# Fitting a helical minibinder to a mixed surface

How can a binder cover greasy side chains while accommodating the charges beside them? That is the problem at this site on a gamma-glutamylcyclotransferase family protein from Rhizobium rhizogenes.

Target sequence: MILVVRREIPQMNHDNQIVFVYGTLKRGFANHDILTNARYAGTAVTMDPYPLIISESWNVPVVVDEVGSGYRVEGELFSVPLLDLKIMDEFEDVGRTQGYIRKRIVVEIVSGDQLTAWIYMKLREQIGQIKSDFLRAYPAINDYVPESLRGTA

The 78-residue starting binder: SEKEERKRRRRRRVKKMILIFVKIYKIINEAEEEVEKRAKEMNKGIAEKIIDILDDLYDELSDLVEEFFEEVKREDQQ

Computed backbone of the complex, before any changes:
């Protein structure tokens, strides 16, 4: 018998949000710790194809909001409290110049079921130089430069 | 421009604060995991009280995070 109850909002937990992550927020990747209160909900693949590219100087993985190009992108699902979604939005500069957009897409999970999840992507016009071909998955061995290591100014 | 540089500096400061919040949440979560792992070795009442303390800390931190985000929102409107 486990005495301890994990932290959640027991009676109001209906407001958890499902997020699909494909880049540095994945388990074992550079920014995963941003998902502090998230519950891993398995792997998934986008229902529609999208470009997943490695962008410019810092080798940032980005899904481009250009449905129908690229591949069905592989990633991971997390159930997150609403506050965590706000944290993710601020970290990704949502609503700001050069920031990500957050939108809902359909993903397919291992069972074959489909569900709607939030994804962070960029508009085509936000994309500068593309360093890669379109990818199905962001690899564990990569040259990503964390924001803390990017040069000042 | 000077205006854009100030915006970039603000965003860097905000993200540094976010990373601090994230680290504190991680510490709280790790403490709860440790209590869970050792629950059979502990007095049950003491374990429950420790979890209550950690839950209260989590809630207080979440309130501060919400307050911080409201401050960020106000600063963005200037």
């Amino acid at each position: 018998m486990i005495l301890v109850v994990r932290r959640e909002i027991p009676q109001m937990n209906h407001d958890n949000q499902i997020v699909f992550v494909y880049g540095t927020l994945k388990r074992g990747f550079a920014n995963h710790d941003i998902l502090t209160n998230a519950r891993y909900a398995g792997t998934a693949v986008t229902m529609d194809p999208y470009p997943l590219i490695i962008s410019e100087s810092w080798n940032v993985p980005v899904v481009v909001d250009e449905v129908g190009s690229g591949y069905r992108v592989e990633g991971e699902l997390f159930s997150v409290p609403l506050l965590d979604l706000k944290i993710m939005d601020e970290f990704e500069d949502v609503g700001r110049t050069q920031g990500y957009i957050r939108k809902r897409i359909v993903v397919e999970i291992v069972s074959g079921d489909q569900l709607t999840a939030w994804i962070y992507m960029k508009l085509r016009e936000q994309i500068g130089q593309i360093k890669s071909d379109f990818l199905r998955a962001y690899p564990a061995i990569n040259d990503y430069v964390p924001e803390s290591l990017r040069g000042t100014a | 421009s000077e205006k854009e540089e100030r915006k970039r500096r603000r965003r860097r400061r905000v993200k540094k604060m976010i990373l601090i919040f994230v680290k504190i949440y991680k510490i709280i979560n790790e403490a709860e995991e440790e209590v869970e792992k050792r629950a059979k070795e502990m007095n049950k009442g003491i374990a429950e009280k420790i979890i209550d303390i950690l839950d209260d800390l989590y809630d207080e931190l979440s309130d501060l995070v919400e307050e911080f985000f409201e401050e960020v929102k106000r600063e963005d409107q200037q």

Every structure, gain, loss and tie here is computed rather than measured. Each candidate modifies the working design, the best so far. Target residues are labelled as such; all others are the binder's.

## Around target Glu90

Ile18 rests against target Glu90, Lys73 has no steady partner, and Asp76 pairs with target Arg96. What would you expect from alanine in place of Ile18, arginine in place of Lys73 and glutamate in place of Asp76?

Result: Stronger predicted binding; all three are carried forward. The binder shifts, Ala18 grazes target Ile34, Ile87 and Phe91, and Arg73 and Glu76 form salt bridges with target Glu90 and Arg96, respectively. Reseating and the added bridge may both help.

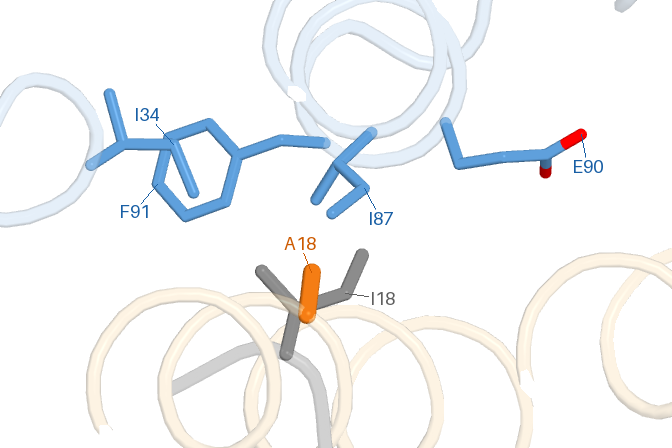
Alanine in place of Ile18 near target Ile34, Ile87, Glu90 and Phe91 (old side chain gray, new orange, target blue). Each close-up shows one of several predicted models, with close polar atoms joined by dashes; only those that persist from model to model count as bonds in the text.

Asp55 lacks steady contacts, while Phe69 lies against target Ile87 and Glu90. Do threonine in place of Asp55 and tyrosine in place of Phe69 improve or worsen binding?

Result: They are predicted to worsen it. Thr55 stays unengaged and Tyr69 loses target Ile87, perhaps because its hydroxyl suits that greasy neighbor poorly.

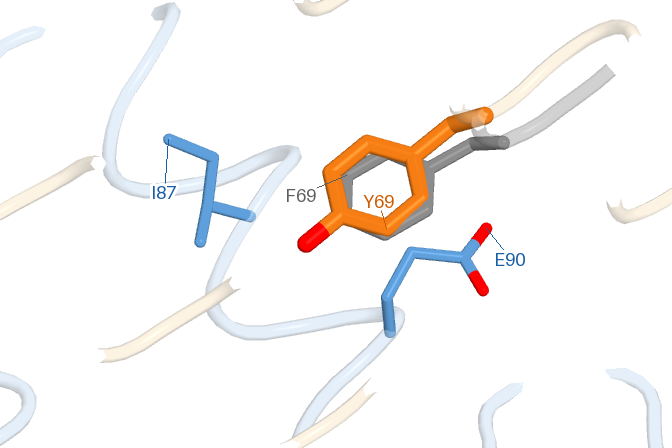
Tyrosine in place of Phe69, beside target Ile87 and Glu90.

Alongside Phe69's contacts, Tyr58 touches target Leu83 and Glu66 pairs with target Lys86. Do asparagine in place of Tyr58, lysine in place of Glu66 and methionine in place of Phe69 push affinity up or down?

Result: Neither, in the prediction. Asn58 disengages and the salt bridge disappears, but Lys66 meets target Leu83 and Met69 spans target Lys86, Ile87 and Glu90, possibly compensating.

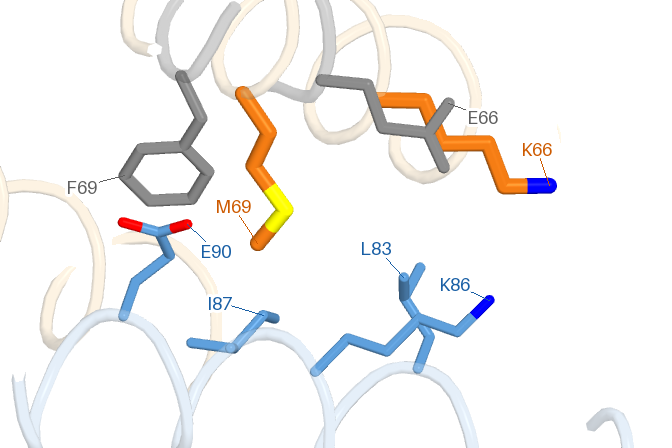
Met69 and Lys66 replacements near target Leu83, Lys86, Ile87 and Glu90.

Glu36 grazes target Arg6 and Arg7, Phe69 covers target Ile87 and Glu90, and Glu76 pairs with target Arg96. Would lysine, methionine and valine in their respective places compromise the binder's hold?

Result: Yes, the modelled hold weakens. Met69 preserves the ring's contacts, so suspicion falls on the charge changes: Val76 touches target Arg96 without a salt bridge, and Lys36 merely brushes target Leu3.

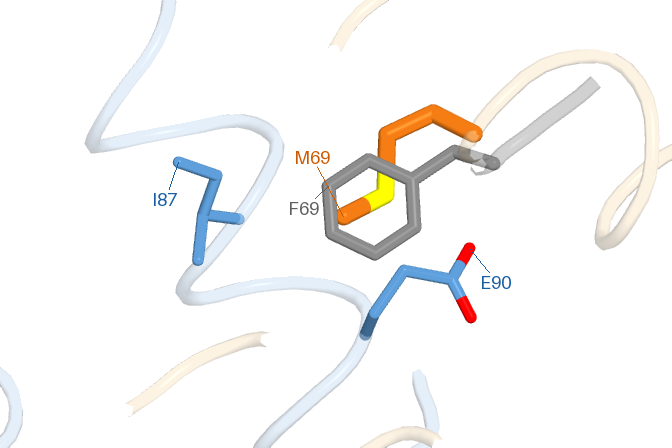
Methionine in place of Phe69 near target Ile87 and Glu90, with the old binder overlaid on the new pose.

## Along the hydrophobic patch

Tyr25 lies against target Leu83 and Ile87, sharing the latter with Phe69. Do proline in place of Tyr25 and leucine in place of Phe69 leave the target more firmly bound?

Result: No, far less firmly, by prediction. Both positions lose target Ile87. Proline, lacking a backbone hydrogen-bond donor, probably also disturbs the first helix.

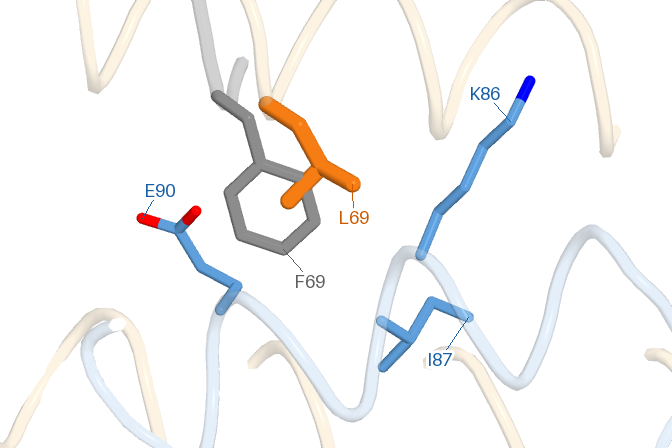
Leucine in place of Phe69, near target Lys86, Ile87 and Glu90.

Arg12 touches target Glu147, while Ala18 and Phe21 skim target Ile87. Do methionine in place of Arg12, histidine in place of Ala18 and isoleucine in place of Phe21 raise binding?

Result: They don't; predicted binding falls sharply. No reliable arrangement of the complex emerges, so contacts cannot explain why.

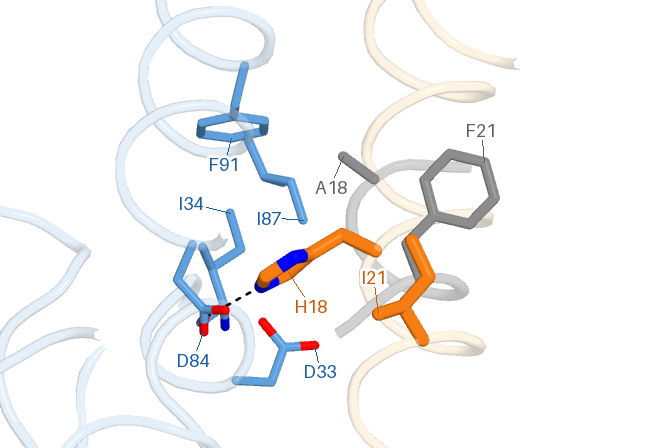
His18 and Ile21 replacements, with target Ile34, Asp84, Ile87 and Phe91.

## Toward the target's N-terminus

Neither Glu33 nor Asp55 has a steady partner. What might lysine in place of Glu33 and glutamate in place of Asp55 do to binding?

Result: Essentially nothing, as computed. Lys33 stays free, Glu55 reaches target Met12 and Tyr58 meets target His14, gains perhaps offset by Arg12 leaving target Glu147.

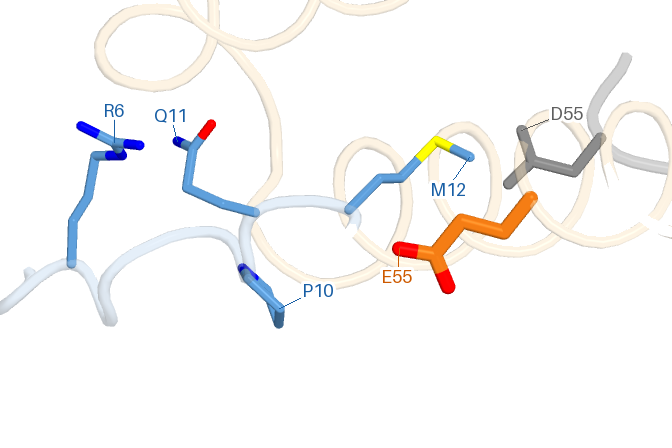
Glutamate in place of Asp55, with target Arg6, Pro10, Gln11 and Met12.

Glu32 and Glu36 both brush target Arg6. Does tyrosine in place of each improve or worsen binding?

Result: Neither; the prediction is neutral. Tyr32 settles against target Met12, while Tyr36 skims target Val5 and Ile9. These contacts may be too peripheral to matter.

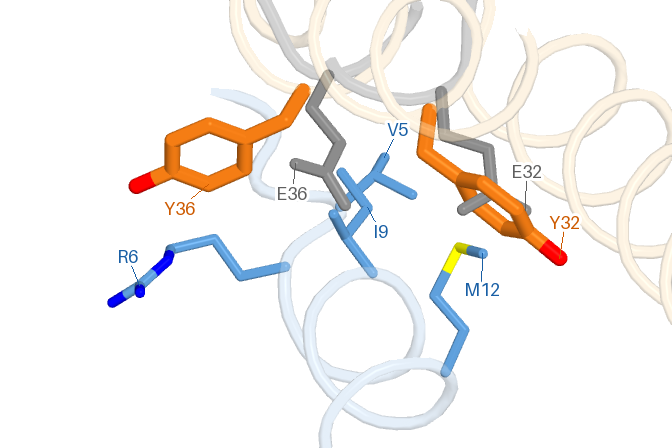
Tyr32 and Tyr36 replacements near target Val5, Arg6, Ile9 and Met12, with the old binder overlaid on the new pose.

## Around target Leu83 and Ile87

Tyr25 covers target Leu83 and Ile87, and Asp55 remains unengaged. Do isoleucine in place of Tyr25 and glutamate in place of Asp55 push affinity up or down?

Result: Predicted affinity goes up, and both join the working design. Ile25 fits against target Asn37 and Leu83, Val65 also gains target Leu83, and Glu55 grazes target His14. Since Glu55 appeared in a neutral candidate, the compact, nonpolar isoleucine seems the likelier contributor, though it is never tested alone.

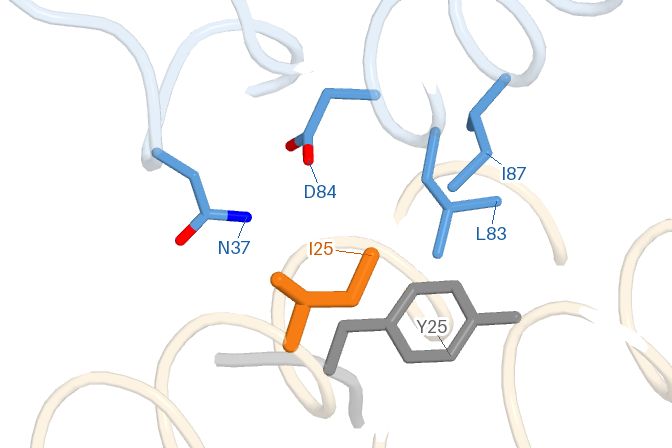
Isoleucine in place of Tyr25, near target Asn37, Leu83, Asp84 and Ile87.

Ala18 and Phe21 make only glancing contact around target Ile87. Do serine in place of Ala18 and tyrosine in place of Phe21 give a firmer grip?

Result: No, the modelled grip is far weaker. Ser18 meets target Ile87 and Tyr21 hydrogen-bonds to target Asp84, but the binder shifts, costing Arg11, Arg12 and Lys15 some contacts. Adding hydroxyls near this hydrophobic surface may be costly.

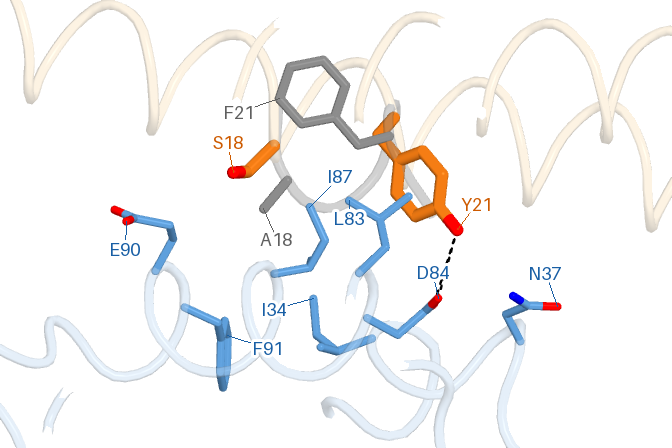
Ser18 and Tyr21 replacements near target Leu83, Asp84, Ile87 and Phe91.

## Where charges meet the patch

Glu48 has no steady partner, while Arg73 pairs with target Glu90 beside the positive target Arg96. Do valine in place of Glu48 and alanine in place of Arg73 raise binding?

Result: They don't; computed binding is flat. Ala73 disengages and Val48 finds target Ile9 and Pro10. New packing and reduced repulsion may balance the lost bridge.

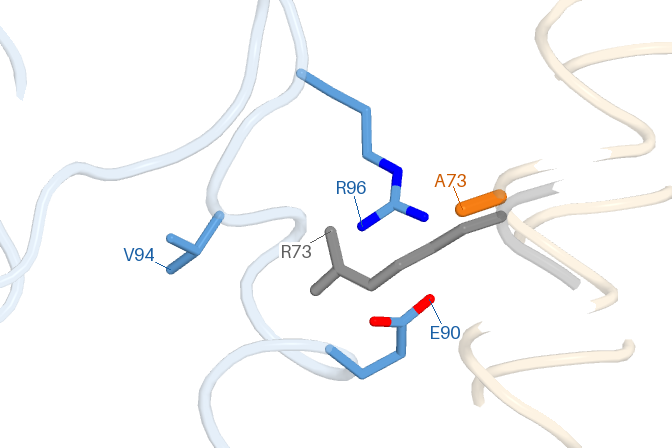
Alanine in place of Arg73, with target Glu90, Val94 and Arg96.

Ala18 skims the hydrophobic patch, and Glu32 now lacks steady contacts. What would you expect from glycine in place of Ala18 and arginine in place of Glu32?

Result: Little predicted change. Gly18 brushes target Ile34 and Ile87, and Arg32 brushes target Met12, suggesting that neither old side chain contributes much directly.

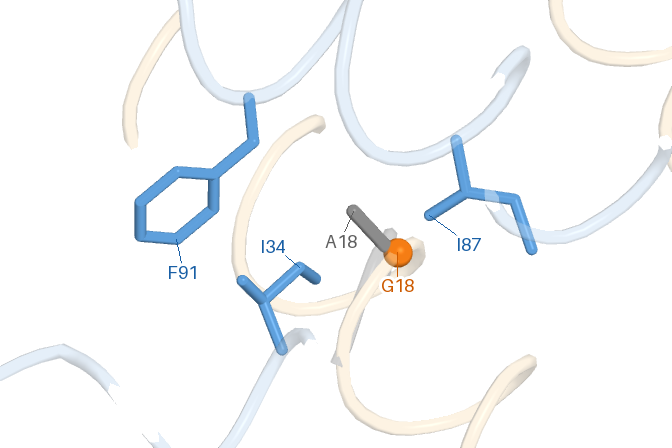
Glycine in place of Ala18, near target Ile34, Ile87 and Phe91.

Arg11 forms salt bridges with target Glu90 and Asp93, and Arg12 leans on target Glu147. Do methionine in place of Arg11 and valine in place of Arg12 improve or worsen binding?

Result: Neither, as modelled. Met11 touches target Asp93 and Glu147, and Val12 touches target Glu147 and Ser148, so packing may substitute for charge pairing.

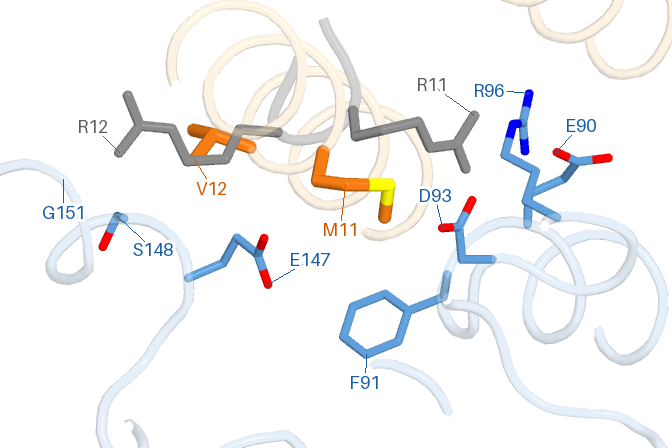
Met11 and Val12 replacements near target Glu90, Asp93, Glu147 and Ser148.

Beside the lightly engaged Ala18, Leu19 covers target Asp33, Ile34 and Phe91. Which way do isoleucine in place of Ala18 and arginine in place of Leu19 move affinity?

Result: Predicted affinity stays level. Ile18 meets target Glu90 and Phe91, while Arg19 pairs with target Asp33 and hydrogen-bonds to target Asn31. The cost of shedding water may cancel those polar gains.

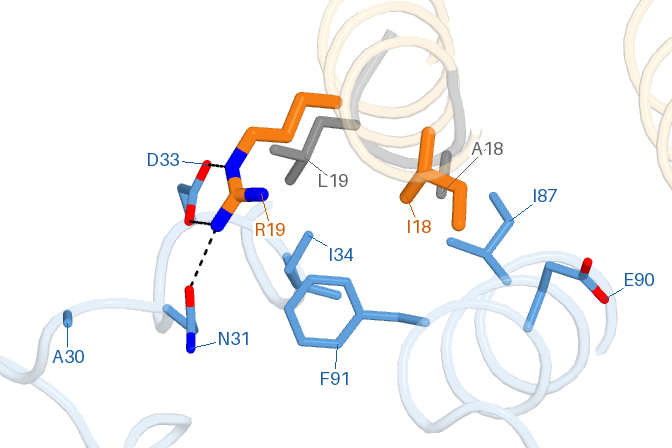
Ile18 and Arg19 replacements near target Asn31, Asp33, Glu90 and Phe91.

Asn29 grazes target Asn37, and Tyr58 spans target His14 and Leu83. Would glutamine in place of Asn29 and methionine in place of Tyr58 compromise the hold?

Result: Yes, it is expected to loosen. Gln29 keeps the light contact, but Met58 disengages, the binder shifts and Arg11 loses its bonds to target Glu90. The ring may steady the pose, although an earlier candidate loses it without net cost.

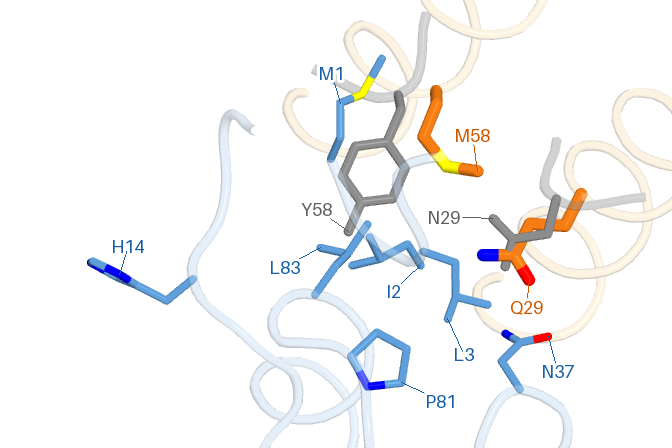
Met58 and Gln29 replacements, with target His14, Asn37 and Leu83.

Arg11 pairs with target Glu90 and Asp93, Asn29 brushes target Asn37, and Ser62 touches target Leu83. Does glutamate in place of all three leave the target more firmly bound?

Result: No, less firmly, by prediction. Glu29 disengages and Glu62 gains a salt bridge with target Lys86, but Glu11 faces target Asp93 and Glu147, where repulsion plausibly outweighs that gain.

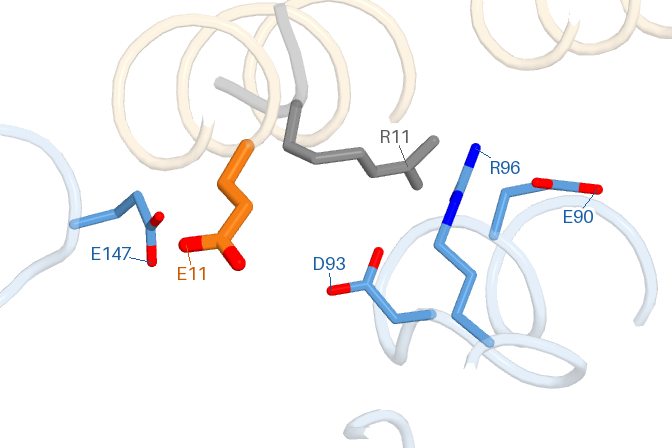
Glutamate in place of Arg11, near target Glu90, Asp93, Arg96 and Glu147.

## The whole interface

The best design carries Ala18, Ile25, Glu55, Arg73 and Glu76. It is predicted to bind far better than the start, with a confidently modelled interface.

Its sequence: SEKEERKRRRRRRVKKMALIFVKIIKIINEAEEEVEKRAKEMNKGIAEKIIDILEDLYDELSDLVEEFFEEVRREEQQ

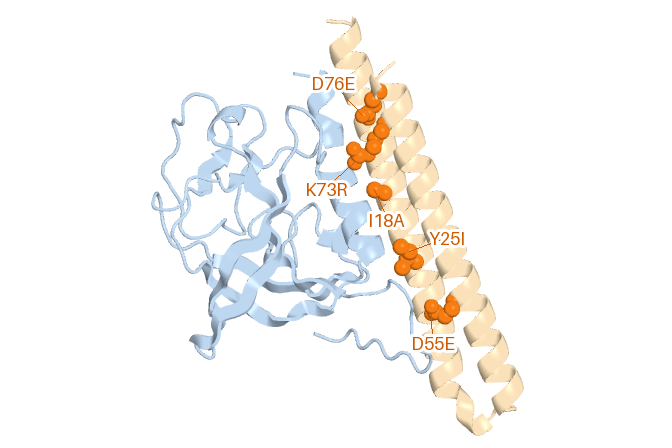
The final complex, with the target pale blue, the binder pale orange and changed side chains as orange spheres.

The predictions favor nonpolar coverage of target Ile34, Leu83, Ile87 and Phe91, supplied by Leu19, Val22, Ile25, Tyr58, Val65 and Phe69. Position 69 appears to need contact with target Ile87, which phenylalanine and methionine provide. Position 18 accommodates alanine, glycine or isoleucine in the combinations tried.

Around that patch, they favor complementary charges: Arg11, Lys15 and Arg73 facing the acidic cluster of target Glu90, Asp93 and Glu147, Glu66 facing target Lys86, and Glu76 facing target Arg96. Some of these bridges appear exchangeable for packing, and extra contacts near the target's N-terminus offer little predicted gain.

The predictions argue against proline at 25, an acid at 11, losing the acid at 76, and a polar residue at 18 combined with replacing Phe21. Each warning comes from replacements made together, so individual blame remains an inference.